Q: The target is elongation factor Ts.

Target sequence: MANYTAADVKRLRELTGAGMMACKKALEESGGDFDKAIEALRIKGAKDVGKRAERTAANGLIALAQDGDTSAVLLELNCETDFVAKNDKFQELAAELAGFVARTSPSDVPSLLSADYADGKTVSQVIEELSAVIGEKIELRRFAKVEGAYVASYMHKSDPDLPPTLGVLVELDKPNAEVAKDLAQQIAALAPKYISRDDVPADVVENERRIAKATAREEGKPEQALPKIVEGRLNGFFKDATLLGQPFVKDNKKTIQQVVDEAGVTVRRFVRFKVGQA

Starting minibinder: PSREELRRELEEIRREFEELLDEVFNMGDGEEAFDVLVYIYQQLAFLKEIREGDLSARELAEFAAEEEGALREARRRAREARARIRRKRAQ

A: Every structure and binding outcome here comes from prediction, not measurement.

Q: What does p.Arg58Ile do in the binder's third helix?

A: It is predicted to be neutral. Arginine has no steady contact with the target, and isoleucine only grazes target Met1, which binder Glu62 now also meets. The position seems too peripheral for this swap to matter, and the starting design remains the parent.

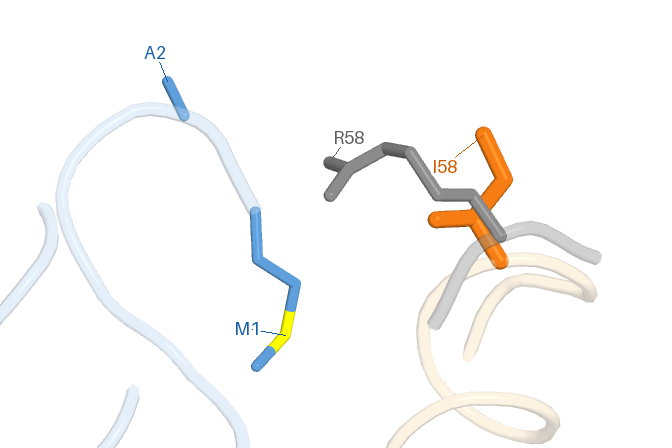
The p.Arg58Ile mutation, with the old side chain in gray, the new one in orange, and target Met1 and Ala2 in blue. Here and below, any dashes link polar atoms that lie close in one sampled model; the text counts only contacts that most of the models share.

Q: What about p.Phe25Gln, in the first helix?

A: The predicted effect is positive, and this variant becomes the parent. Phenylalanine lies along the target loop from Val249 to Asn252. Glutamine rests against Lys250 and hydrogen-bonds to the backbone of Val249, as binder Tyr41 now does too. An amide can satisfy exposed backbone groups in a way a phenyl ring cannot, which may be why it suits this loop.

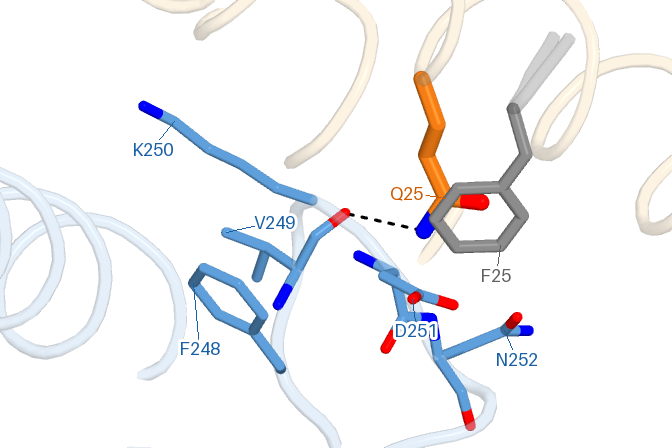
The p.Phe25Gln mutation beside target residues Phe248 to Asn252.

Q: How does p.Ala70Val fare in the third helix?

A: Predicted binding is essentially unchanged, so alanine stays. Either side chain only brushes target Lys10. Binder Glu66 loses its packing and salt bridge with that lysine at no evident cost, suggesting that this pairing is dispensable.

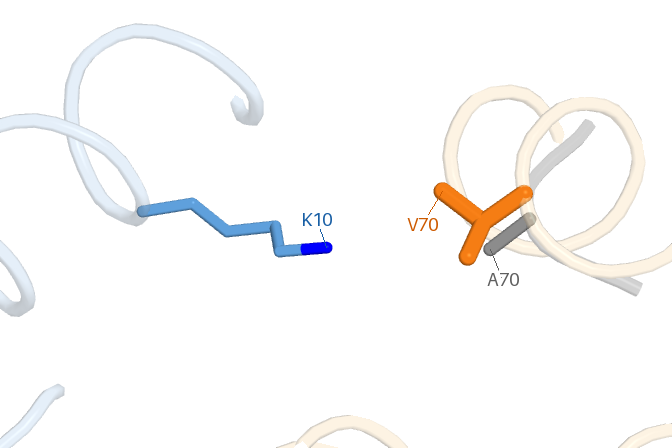
The p.Ala70Val mutation with target Lys10.

Q: And p.Glu31Asn, in the second helix?

A: This variant scores above the parent and replaces it. Glutamate lies against target Tyr154, whereas the shorter asparagine hydrogen-bonds to target Lys250. Nearby, binder Gln25 gains contact with target Asp251 and Asn252, and binder Phe34 with target Val249, although binder Tyr41 loses its backbone hydrogen bond. The benefit may come from a closer overall fit around that target loop.

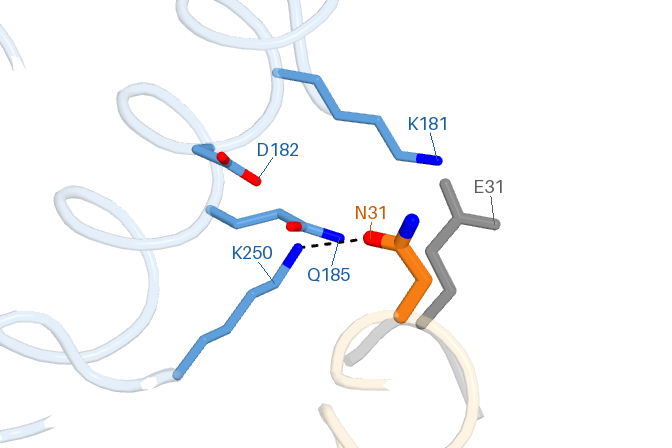
The p.Glu31Asn mutation, with the old binder laid onto the new pose, near target Lys181, Asp182, Gln185 and Lys250.

Q: What happens with p.Val38Phe, further along that helix?

A: It ranks far better and is carried forward. Valine scarcely reaches target Ala189, while phenylalanine nestles against target His156, Leu166, Ala188 and Ala189. Binder Phe34 also picks up target Tyr154 and Ala189, though binder Leu37 lets go of target Val249. The large ring probably fills a mostly nonpolar hollow that valine leaves empty, shielding it from water.

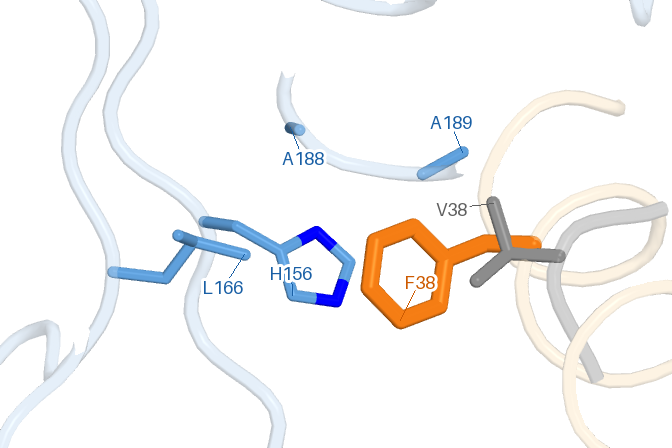
The p.Val38Phe mutation among target His156, Leu166, Ala188 and Ala189.

Q: What is the effect of p.Tyr41Leu, also in the second helix?

A: Predicted binding is reduced, and tyrosine is kept. Its ring spans target Leu190 and Val249, but leucine reaches only Val249, and binder Gln25 no longer rests against target Lys250. Being hydrophobic is apparently not enough here: the side chain seems to need the reach to bridge the target's helix and loop.

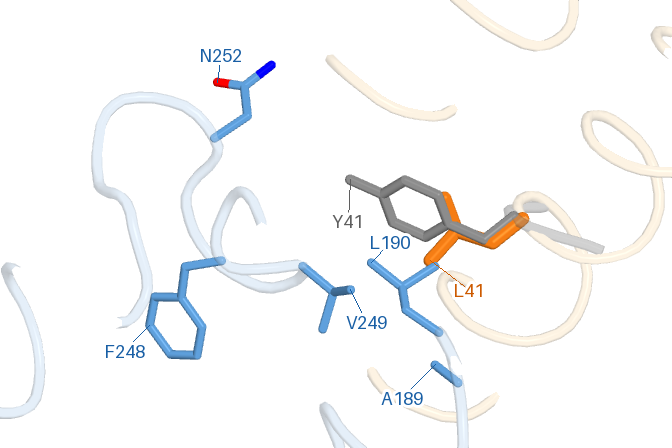
The p.Tyr41Leu mutation with target Ala189, Leu190, Phe248, Val249 and Asn252.

Q: How does p.Glu62Met in the third helix compare?

A: It scores about level with the parent and is not adopted. Glutamate skims target Thr5 and Ala6. Methionine settles against both, and binder Glu66 gains contact with Ala6 as well. These small residues near the start of the target chain may offer too little surface to bury for the closer fit to count.

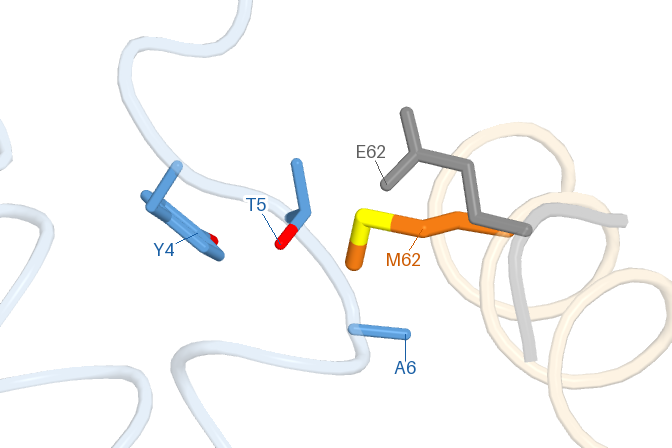
The p.Glu62Met mutation next to target Tyr4, Thr5 and Ala6.

Q: Back at binder position 31, what does p.Asn31Asp do?

A: The mutation is predicted to be neutral, so asparagine stays. Both residues lie against target Lys181. Aspartate trades the hydrogen bond to target Lys250 for salt bridges with both lysines, but it also sits near the negative charge of target Asp182, which may offset the attraction. Elsewhere, binder Lys48 forms a salt bridge with target Asp240. Since aspartate does about as well as asparagine, the earlier gain over glutamate probably owes more to shorter length than to loss of charge.

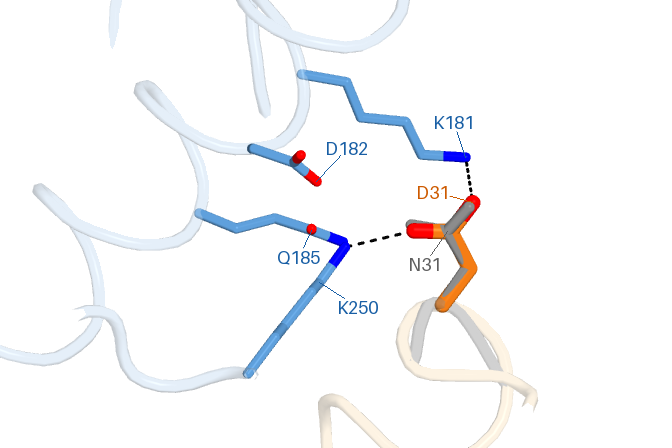
The p.Asn31Asp mutation among target Lys181, Asp182, Gln185 and Lys250.

Q: What about p.Phe46Lys, in the second helix?

A: It ranks worse, and the parent stands. Phenylalanine lies against target Lys10, Arg13 and Met20, where the methionine and the carbon stems of the basic residues can offer a nonpolar surface. Lysine gives up that packing and puts a positive charge near Lys10. Binder Gln43 also loses its hydrogen bond to Lys10, and binder Glu49 loses both its packing with Arg13 and its hydrogen bond to the Met20 backbone. Repulsion and lost packing may both contribute.

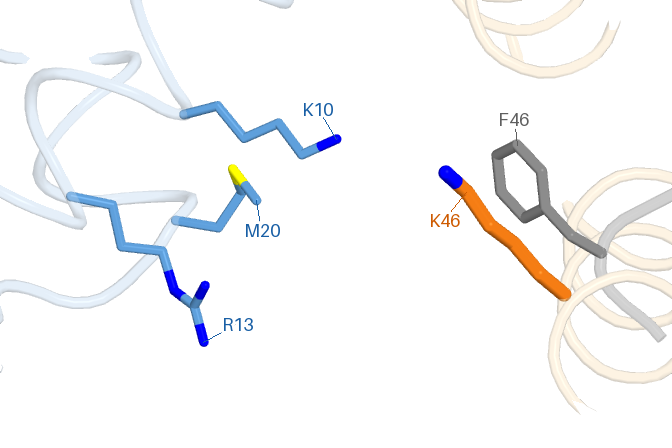
The p.Phe46Lys mutation with target Lys10, Arg13 and Met20.

Q: And p.Phe46Gln at the same position?

A: This also scores below the parent, so phenylalanine remains. Glutamine keeps contact with target Lys10 and Met20 but not Arg13, and binder Glu49 again loses its packing with that arginine. The salt bridge from binder Lys48 to target Asp240 appears without making up the difference. Because an uncharged replacement also falls short, repulsion cannot explain both results, and loss of the ring's broad nonpolar face is the likelier common cause.

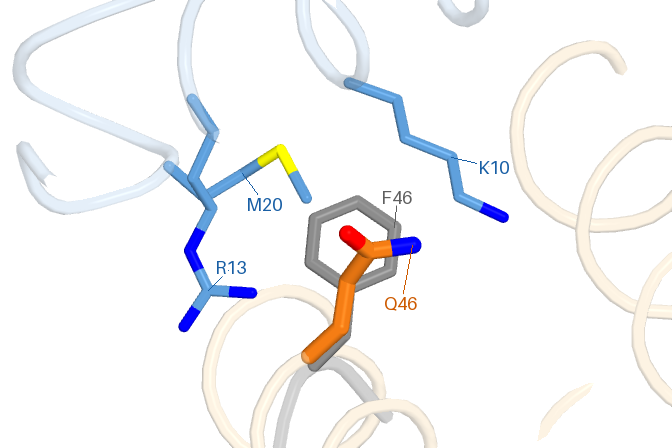
The p.Phe46Gln mutation with target Lys10, Arg13 and Met20.

Q: What comes of p.Phe34Tyr, earlier in the second helix?

A: Predicted binding is about the same, and the mutation is not kept. Both rings contact target Tyr154, Gln185, Ala189 and Val249. Tyrosine also reaches target Lys250 and hydrogen-bonds to the backbone of Gln185. That bond may only repay the cost of taking the hydroxyl out of water.

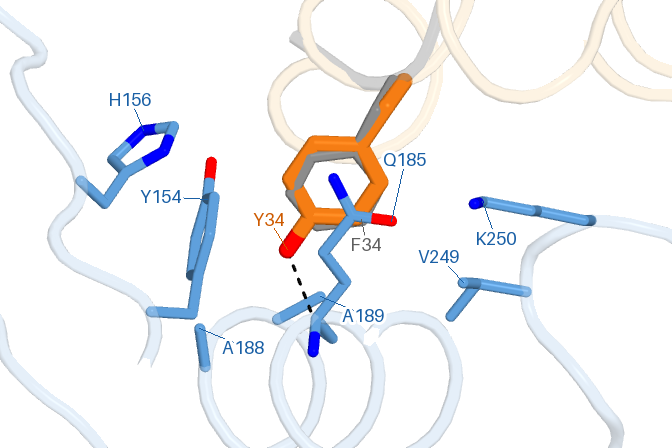
The p.Phe34Tyr mutation amid target residues including Tyr154, Gln185, Ala189, Val249 and Lys250.

Q: How does p.Leu37Lys do, a turn further on?

A: It is predicted to be strongly deleterious, so leucine stays. Leucine leans against target Lys250, whereas the new lysine contacts target Val249 instead. Binder Gln25 loses its hydrogen bond to the Val249 backbone and its contact with Lys250, and binder Asn31 loses its hydrogen bond to Lys250. Binder Lys48 again pairs with target Asp240, to little apparent effect. A positive charge beside Lys250 plausibly unsettles the whole network around this loop.

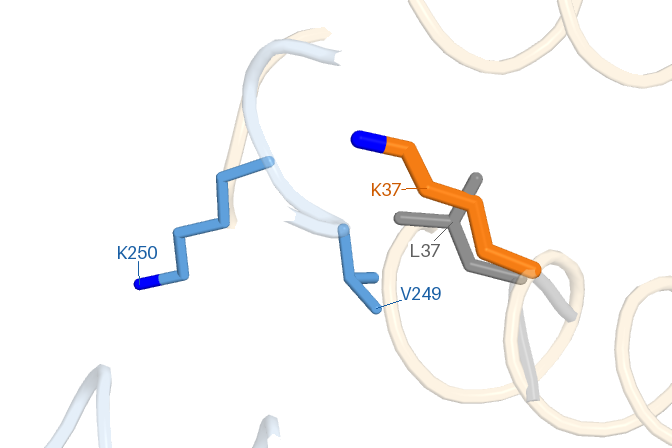
The p.Leu37Lys mutation beside target Val249 and Lys250.

Q: What does p.Gln43His do in the same helix?

A: It ranks alongside the parent, which is retained. Glutamine hydrogen-bonds to target Lys10, while histidine makes only glancing contact with it. Meanwhile, binder Lys48 bridges to target Asp240, and binder Glu62 hydrogen-bonds to the backbone of target Ala6. Either the lost bond matters little or these gains compensate, and the contacts cannot settle which.

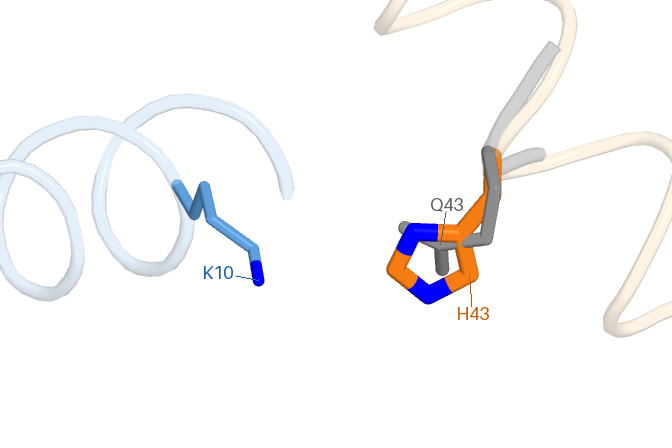
The p.Gln43His mutation with target Lys10.

Q: And p.Phe38Ile, returning to binder position 38?

A: The predicted effect is negative, and phenylalanine is kept. Isoleucine still meets target His156 and Ala189 but misses Leu166 and Ala188. Like valine, it is nonpolar and branches close to the backbone, and both seem too short to fill the space that the ring occupies.

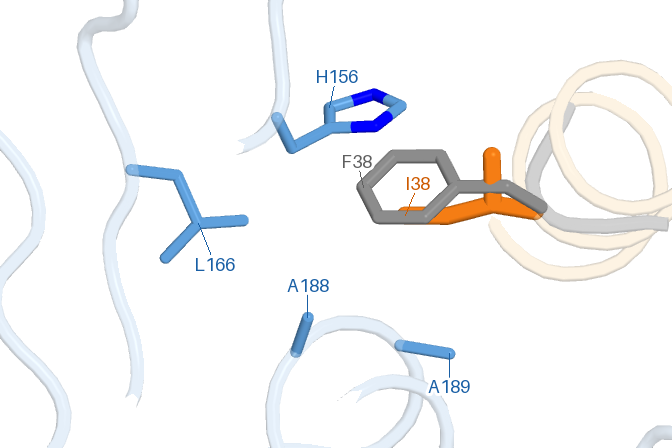
The p.Phe38Ile mutation among target His156, Leu166, Ala188 and Ala189.

Q: Which design ranks best overall?

A: The variant combining p.Phe25Gln, p.Glu31Asn and p.Val38Phe. It ranks far better than the starting design, and its interface is predicted with confidence.

Its sequence: PSREELRRELEEIRREFEELLDEVQNMGDGNEAFDVLFYIYQQLAFLKEIREGDLSARELAEFAAEEEGALREARRRAREARARIRRKRAQ

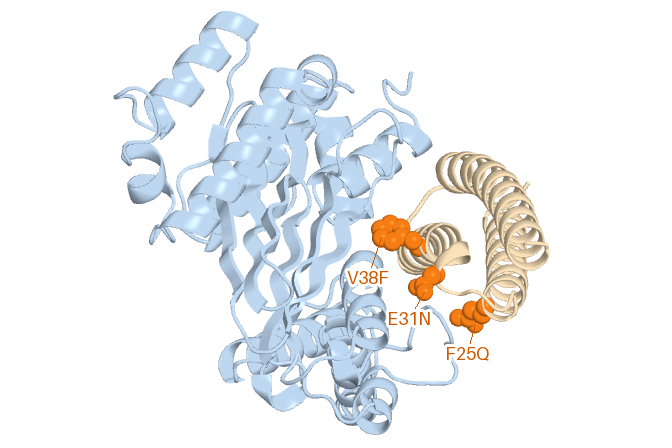
The whole final complex, with the target in pale blue, the binder in pale orange and the side chains that differ from the start as orange spheres.

Q: What does this target want from a binder?

A: The predictions favor aromatic side chains along the binder's second helix. Phe38 matters especially, against target His156, Leu166, Ala188 and Ala189. Binder Tyr41 spans target Leu190 and Val249, binder Phe46 covers target Lys10, Arg13 and Met20, and position 34 accepts phenylalanine or tyrosine.

Around target Val249 and Lys250, they favor a hydrogen-bonding glutamine at binder position 25, a short asparagine or aspartate at 31, and a nonpolar leucine at 37.

For predicted binding, the things to avoid are smaller aliphatic residues at 38 and 41, lysine or glutamine at 46, and above all lysine at 37. The substitutions at 43, 58, 62 and 70 make little difference, even when they add contacts.